The starting design was a 94-residue minibinder, and it sat with its first and fourth helices against a largely helical face of its target, a GAF domain-containing protein from Bacteroidota.

The target sequence: MEGEEDMVANMANISAIIKEMFGFHWVGFYLVKGNELVLGPFQGPVACTRIKFGKGVCGSSWERKETIIVDDIDKFPGHIVCSPLSKSEIVVPIVADGEVIAVLDIDSENYGEFDGEDRGFLEEISRIIVKRE

The starting binder: SKMQKKLMKLRRYAKRYGKYLVVKFEESDEIDEEDLKKYKKAFKKVVKKIKKGIDDGEEAEELDEIGEKVEDVETRRDFRHLRRELLVFFLKLR

The two are predicted to dock like this:
């Protein structure tokens, strides 16, 4: 993204464009602050504001430092209900200098929405975000 | 900036056709023939507008390759893949 170096500003625009280009139910970021993920820029309905390390899909992605694809969130152990309409989810860790600094979280109202091509696509976006910092 | 203007155009186009990019597990992946024609036409239009702002020959050729793939689109998944390519290309522009 041309000329903009602020990560939060870029995350806000990326959330908006992904939401509009793909029509997902919720697109947003959670930022690592201490031992919690704190709600950052997003598009979609009201969401949870804080998620603990290792909890839910987002906390698990943070803990494992890997992308997690959930085809049915009702079958994910320890799922945290932030939106009752969500059926599937993908969470991508944003890694800078070997540490997770945020996660990109995307929810769909459809089961099985996300696959390996979505993973690759979103992981590339995460690298673009970090590279501009 | 020049990028912000391109982003606004991409957003407007995507907003009109965003619903066809969500693949519903329990529904057909097929796009109605009339809607598919609208998608292809609108996609080509967005690609053309983005290309006008590109000075670099290699970036312009890469965008042309993405634009040419629209002729092969038949399903929602095909179109979704093509839009993923376009967005990554767009985010990498100078």
């Amino acid at each position: 993204m041309e000329g903009e170096e602020d990560m939060v500003a870029n995350m806000a625009n990326i959330s908006a464009i992904i939401k509009e280009m793909f029509g997902f139910h919720w697109v947003g970021f959670y930022l690592v602050k201490g031992n919690e993920l704190v709600l950052g820029p997003f598009q979609g309905p009201v969401a949870c504001t804080r998620i603990k390390f290792g909890k839910g899909v987002c906390g698990s992605s943070w803990e494992r430092k890997e992308t997690i694809i959930v085809d049915d969130i009702d079958k994910f152990p320890g799922h945290i209900v932030c939106s009752p309409l969500s059926k599937s989810e993908i969470v991508v860790p944003i890694v800078a200098d070997g540490e997770v600094i945020a996660v990109l979280d995307i929810d769909s109202e459809n089961y099985g929405e996300f696959d390996g091509e979505d993973r690759g696509f979103l992981e590339e976006i995460s690298r673009i975000i970090v590279k501009r910092e | 900036s020049k990028m912000q203007k391109k982003l606004m155009k991409l957003r407007r186009y995507a907003k009109r056709y965003g619903k066809y990019l969500v693949v519903k597990f329990e529904e057909s992946d097929e796009i109605d023939e009339e809607d598919l024609k609208k998608y292809k036409k609108a996609f080509k239009k967005v690609v053309k507008k983005i290309k006008k702002g590109i000075d670099d020959g290699e970036e312009a050729e890469e965008l042309d390759e993405i634009g040419e793939k629209v002729e092969d689109v038949e399903t929602r998944r095909d179109f979704r893949h093509l839009r993923r390519e376009l967005l990554v290309f767009f985010l990498k522009l100078r």

All the structures and outcomes here were predicted by a model, and none was checked at the bench.

From the binder's first helix, Leu7, Leu10 and Arg11 gathered around target Ile17. From the fourth, Leu87, Val88 and Leu91 covered a greasy patch that included target Met21, Phe121, Ile125 and Ile128. Charges lay alongside: binder Arg80 and Arg84 paired with an acidic cluster of target Glu113, Glu117 and Asp118, and binder Lys92 with target Glu124. Each step modified the current lead, the best design up to that point, and was judged against it.

## Step 1: Position 94

Changing arginine 94 to lysine made the modelled interface deteriorate. This residue, at the binder's tail, had only grazed target Glu2, yet the variant could not be placed reliably on the target. So faint a contact does not explain the result. The starting design remained the current lead.

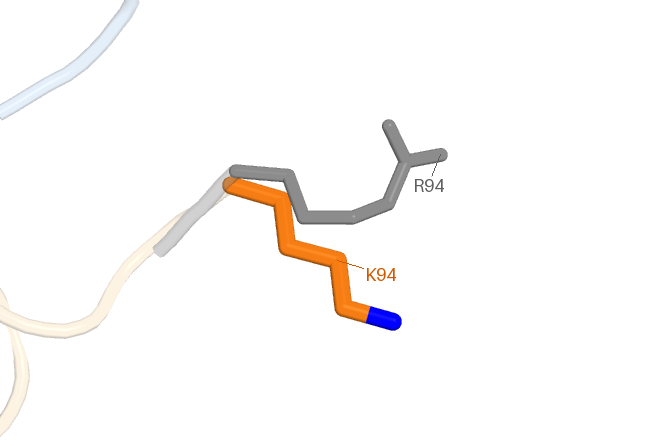
Arginine 94 to lysine, overlaid on the earlier pose, with the old side chain gray and the new one orange; target residues, blue in these close-ups, are too distant to appear. Each close-up shows one of several predicted models, with close polar atoms joined by dashes; the text follows the consensus of the predictions, so the two can differ.

## Step 2: Positions 80 and 92

With arginine 80 to isoleucine and lysine 92 to aspartate, the modelled interface deteriorated sharply. Arg80 had rested on target Phe22 and Phe24 and formed salt bridges to Glu113 and Asp118, while Lys92 had paired with target Glu124. No dependable pose remained. Isoleucine cannot form a salt bridge and aspartate would repel Glu124, so either could have been responsible.

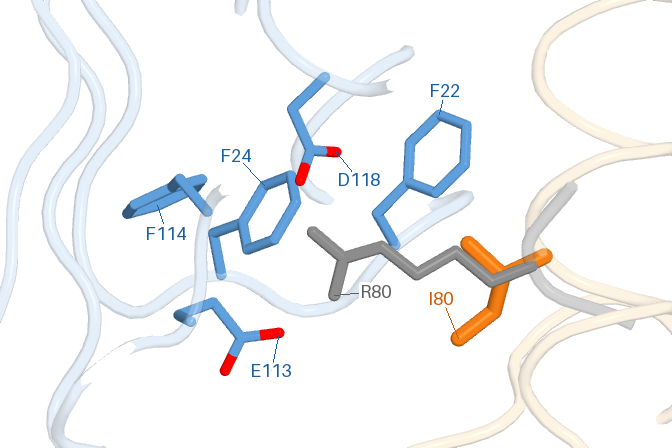
Arginine 80 to isoleucine, with target Phe22, Phe24, Glu113, Phe114 and Asp118.

## Step 3: Position 24

Substituting lysine 24 to serine left the modelled interface essentially unchanged. Neither side chain made lasting contact with the target from this binder loop, which probably explains the indifference. The substitution was not kept.

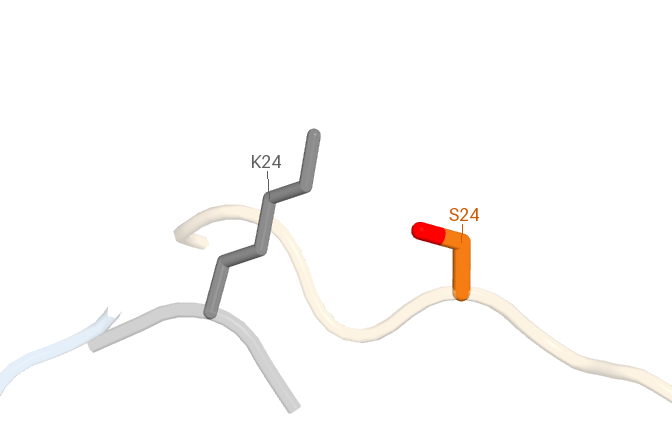
Lysine 24 to serine, with the old binder overlaid on the new pose and no target residue near enough to show.

## Step 4: Positions 87 and 92

The modelled interface deteriorated badly after leucine 87 to lysine and lysine 92 to arginine. Leu87 had nestled among target Ile17, Met21 and Phe121, and the variant had no clear placement. Arginine preserved the positive charge at binder position 92, so the likelier culprit was Lys87, whose charge would be costly to bury among nonpolar side chains.

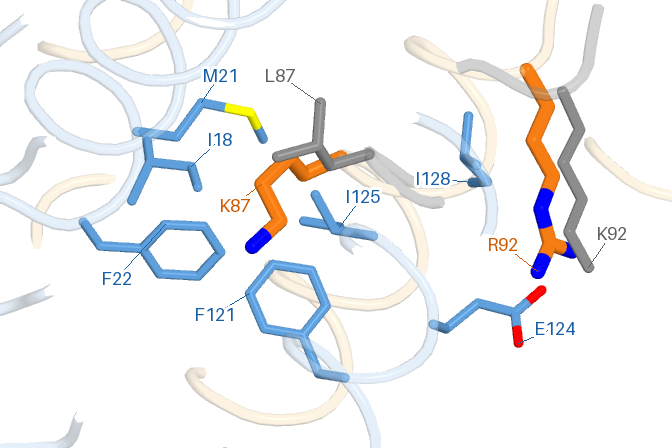
Leucine 87 to lysine and lysine 92 to arginine, overlaid on the earlier pose, with target Ile18, Met21, Phe22, Phe121, Glu124, Ile125 and Ile128.

## Step 5: Position 88

With valine 88 to leucine, the modelled interface improved. Both side chains leaned from the binder's fourth helix onto target Phe121 and Glu124. Leucine reaches farther and is more comfortable in a helix, so it may have fitted the same partners more snugly. This variant became the current lead.

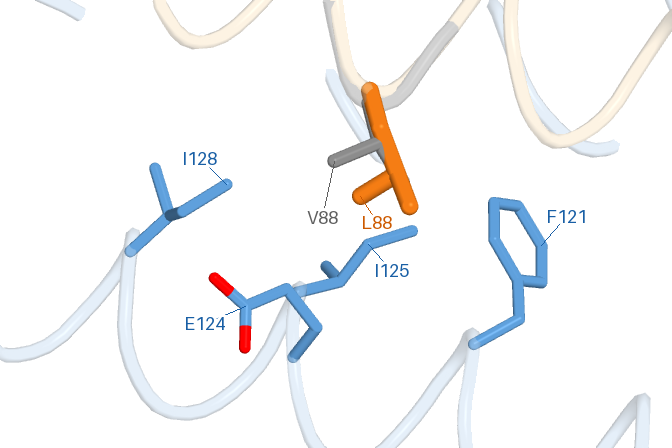
Valine 88 to leucine, with target Phe121, Glu124, Ile125 and Ile128.

## Step 6: Position 88

Taking leucine 88 to isoleucine made no real difference to the modelled interface. Isoleucine still met target Phe121 and Glu124, although binder Met3 lost touch with target Met1, and binder Leu10 with target Ile17. Isoleucine branches like valine but matches leucine in size, suggesting that volume mattered more here than helix preference. Leu88 stayed.

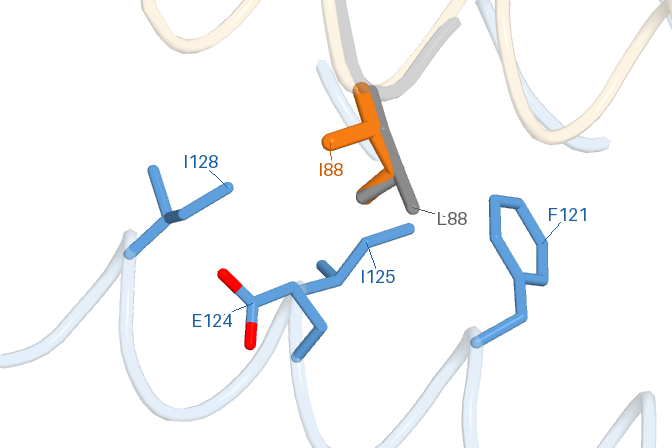
Leucine 88 to isoleucine, with target Phe121, Glu124, Ile125 and Ile128.

## Step 7: Position 25

The modelled interface held steady with phenylalanine 25 to aspartate. The binder's ring had lain against target Asn110 and Glu113; the new residue instead made a backbone hydrogen bond to Asn110, and binder Arg11 slipped off target Ala16. This loop apparently did not need an aromatic ring, but the current lead retained Phe25.

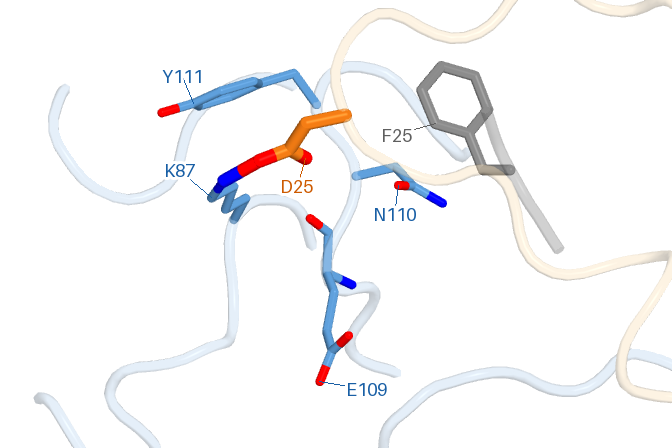
Phenylalanine 25 to aspartate, with the old binder overlaid on the new pose, beside target Lys87, Glu109, Asn110 and Tyr111.

## Step 8: Positions 3 and 80

Methionine 3 to lysine, together with arginine 80 to glutamine, caused the modelled interface to deteriorate steeply. Met3 had touched target Met1 and Glu2, and Arg80 had engaged the target's phenylalanines and acidic cluster. The variant's position was uncertain. Glutamine is polar but neutral, so lost salt bridges were a plausible cause, though Lys3 may have contributed.

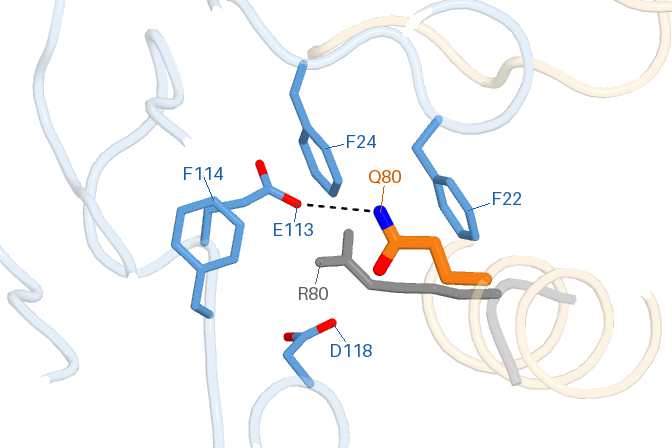
Arginine 80 to glutamine, with target Phe22, Phe24, Glu113, Phe114 and Asp118.

## Step 9: Positions 86 and 88

Pairing leucine 86 to methionine with leucine 88 to tyrosine led the modelled interface to deteriorate severely. Leu86 had merely brushed target Met21, whereas Leu88 sat against target Phe121 and Glu124. No convincing pose emerged. Tyrosine may have been too bulky for a site that suited leucine and isoleucine, but it was not tested alone.

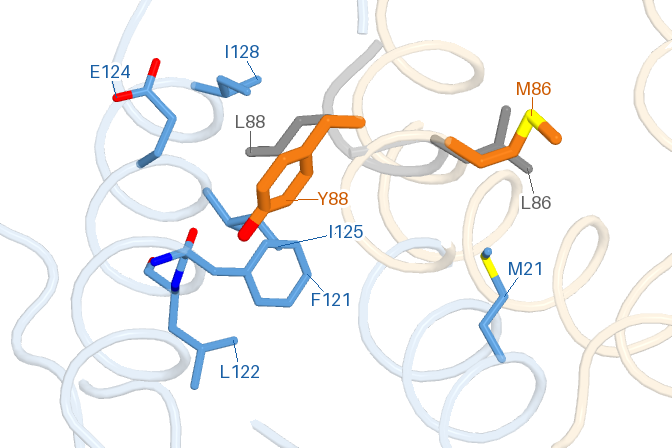
Leucine 88 to tyrosine and leucine 86 to methionine, overlaid on the earlier pose, with target Met21, Phe121, Leu122, Glu124, Ile125 and Ile128.

## Step 10: Positions 91 and 92

After leucine 91 to lysine and lysine 92 to phenylalanine, the modelled interface deteriorated greatly. Leu91 had covered target Ile125 and Ile128, but lysine made no lasting contact. Phe92 only skimmed Ile128, and the salt bridge to target Glu124 was gone. The binder's first helix picked up contacts with target Asp6, Asn10 and Ile128, evidently without compensating. Both substitutions seemed mismatched, one offering charge to a greasy surface and the other a ring to an acid.

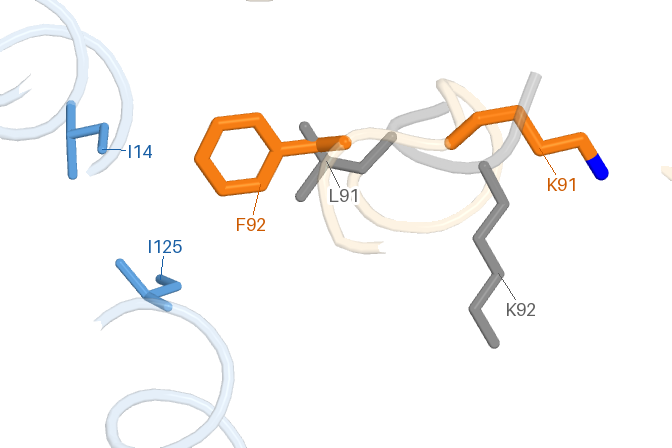
Leucine 91 to lysine and lysine 92 to phenylalanine, with the old binder overlaid on the new pose, beside target Ile14 and Ile125.

## Step 11: Position 80

On its own, arginine 80 to glycine made the modelled interface deteriorate drastically. Glycine could replace neither the packing on target Phe22 and Phe24 nor the salt bridges to Glu113 and Asp118, and the binder had no trustworthy pose. Glycine can also loosen a helix, but the results with isoleucine and glutamine were consistent with a need for arginine's reach and charge.

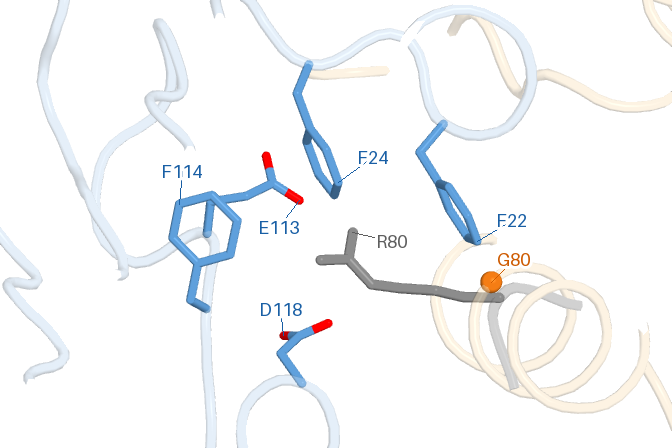
Arginine 80 to glycine, with target Phe22, Phe24, Glu113, Phe114 and Asp118.

## Step 12: Positions 25 and 87

The modelled interface deteriorated heavily with phenylalanine 25 to tyrosine and leucine 87 to lysine. Phe25 had bordered target Asn110 and Glu113, and Leu87 the hydrophobic patch; the variant could not be positioned with confidence. Because binder position 25 had tolerated aspartate, suspicion again fell on burying Lys87.

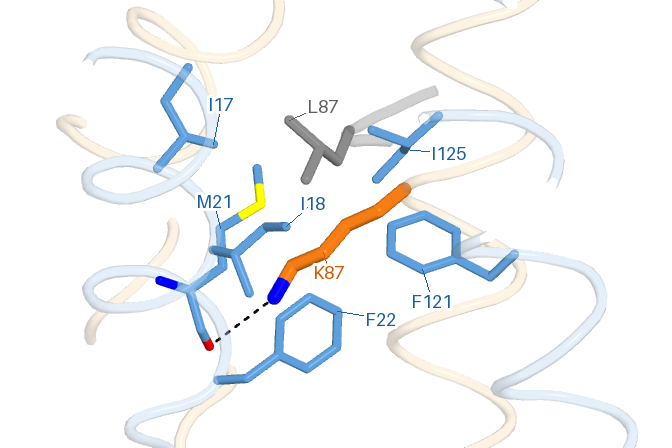
Leucine 87 to lysine, with target Ile17, Ile18, Met21, Phe22, Phe121 and Ile125.

## Step 13: Positions 60 and 87

When alanine 60 to glutamine accompanied leucine 87 to valine, the modelled interface improved greatly. Position 60, in the binder's third helix, stayed clear of the target. Val87 kept target Met21 and Phe121 and traded Ile17 for Phe22. Binder Lys2 and Met3 gained backbone hydrogen bonds to target Glu133, and Met3 moved from target Met1 to Ile128, while binder Leu91 released target Ile125.

The smaller valine may have let the helices settle differently, although its effect was not separated from that of Gln60. Both joined Leu88 in the current lead.

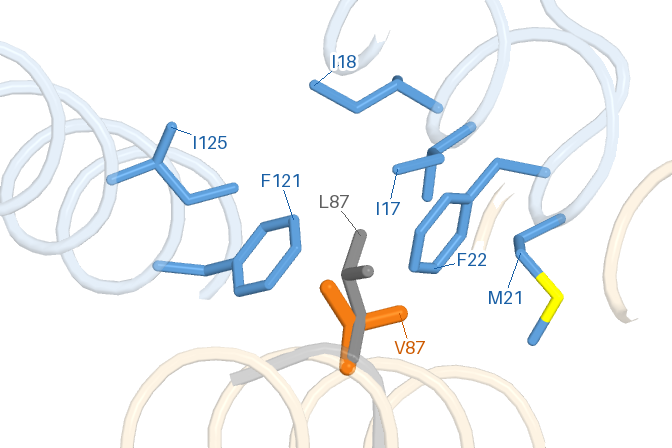
Leucine 87 to valine, with target Ile17, Ile18, Met21, Phe22, Phe121 and Ile125.

## Step 14: Positions 83 and 92

With arginine 83 to glutamine and lysine 92 to arginine, the modelled interface deteriorated. Gln83 preserved a hydrogen bond to the backbone of target Met21 and packing on Phe22, and Arg92 preserved the salt bridge to target Glu124. The contacts offered no explanation, and the pair was dropped.

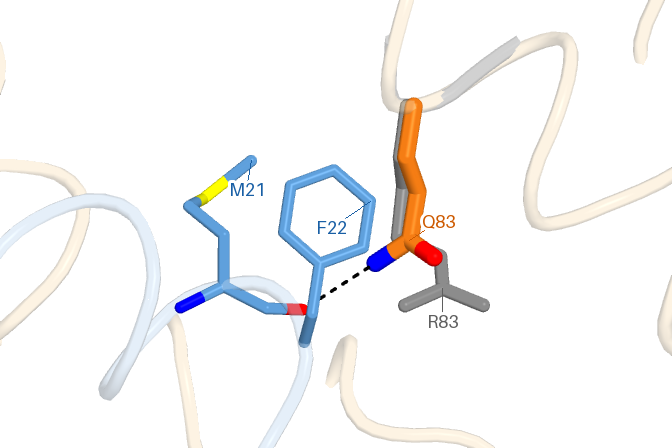
Arginine 83 to glutamine, with target Met21 and Phe22.

## Step 15: Position 83

Arginine 83 to glutamine, alone this time, made the modelled interface deteriorate sharply. Gln83 kept its hydrogen bond and packed on target Met21 as well as Phe22. Binder Val22 replaced Leu21 against target Met21, and binder Phe25 left target Asn110. These shifts hardly account for so large a loss; perhaps arginine's charge mattered near this acidic face. The comparison also suggested that Arg92 had softened the previous step's decline.

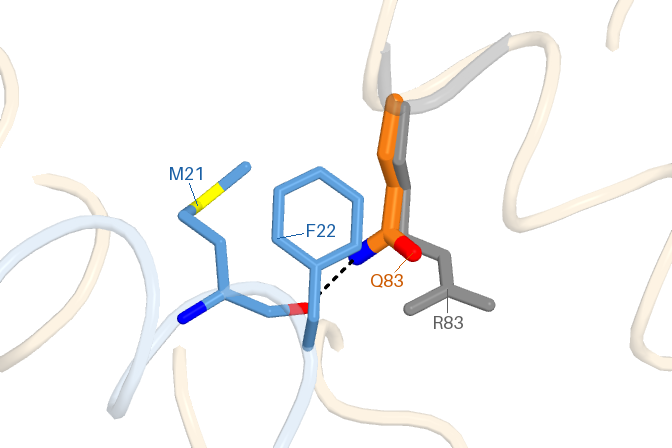
Arginine 83 to glutamine as a single substitution, with target Met21 and Phe22.

## Step 16: Positions 90 and 94

The modelled interface deteriorated following phenylalanine 90 to histidine and arginine 94 to glutamine. Neither original residue had steadily touched the target. His90 stayed away too, and Gln94 only flicked past the target's chain ends. Binder Val87 and Leu91 regained target Ile17 and Ile125, but binder Lys2 and Met3 lost their hold on target Glu133, and Met3 on Ile128. The effect may have been indirect, and could not be assigned to either substitution.

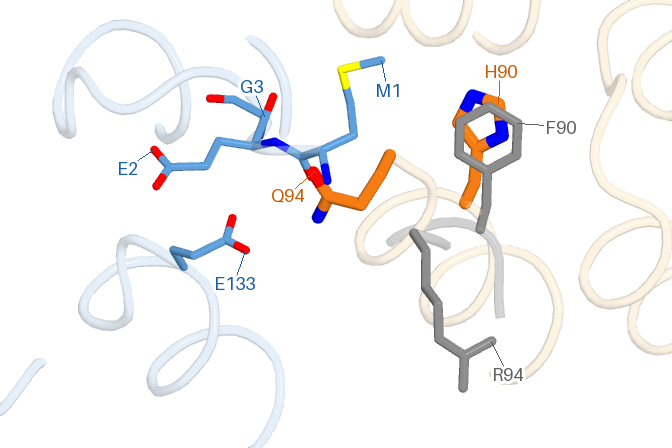
Arginine 94 to glutamine and phenylalanine 90 to histidine, with target Met1, Glu2, Gly3 and Glu133.

## Step 17: Position 11

Changing arginine 11 to lysine caused the modelled interface to deteriorate. Arg11 had hydrogen-bonded to target Asn13 and lain across Asn13, Ala16 and Ile17; lysine touched only Ala16 and Glu20. The binder's contacts with target Glu133 vanished again, though those from Val87 and Leu91 to target Ile17 and Ile125 returned. Since the charge was conserved, arginine's broad, hydrogen-bonding tip probably made the difference.

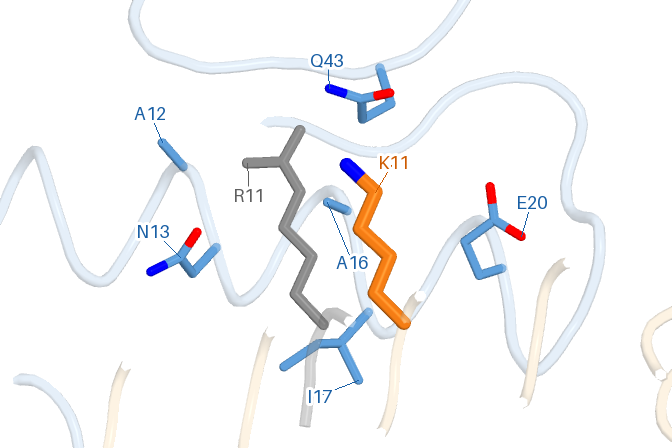
Arginine 11 to lysine, with target Ala12, Asn13, Ala16, Ile17, Glu20 and Gln43.

## What the target wants

The best design was that of step 13, carrying alanine 60 to glutamine, leucine 87 to valine and valine 88 to leucine. Its modelled interface was confidently placed and greatly improved over the start.

Its sequence: SKMQKKLMKLRRYAKRYGKYLVVKFEESDEIDEEDLKKYKKAFKKVVKKIKKGIDDGEEQEELDEIGEKVEDVETRRDFRHLRRELVLFFLKLR

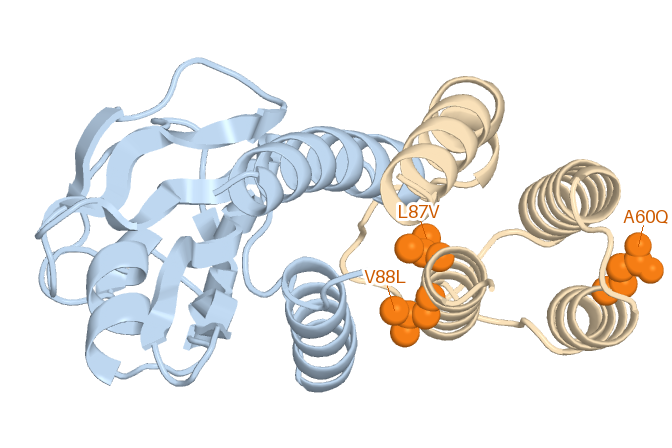
The whole final complex, with the target pale blue, the binder pale orange and the side chains that differ from the start as orange spheres.

The predictions favored a nonpolar center of carefully sized binder side chains: valine at 87 against target Met21, Phe22 and Phe121, leucine or isoleucine at 88 against Phe121, and leucine at 91 against Ile128. Binder Leu7 and Leu10 covered target Ile17, though they were never varied.

Around that center, the predictions favored binder arginines: Arg80 for the target's phenylalanines and acidic cluster, Arg83 beside target Met21, and Arg11 for target Asn13. Binder Arg84, also never varied, bridged to target Glu117 and Asp118, while position 92 appeared to want a positive charge for target Glu124. Binder loop positions 24 and 25 had some freedom.

The predictions argued against giving up Arg11, Arg80 or Arg83. On the weaker evidence of paired substitutions, they also argued against lysine at binder position 87 or 91, a bulky ring at 88, and an acidic or aromatic side chain at 92.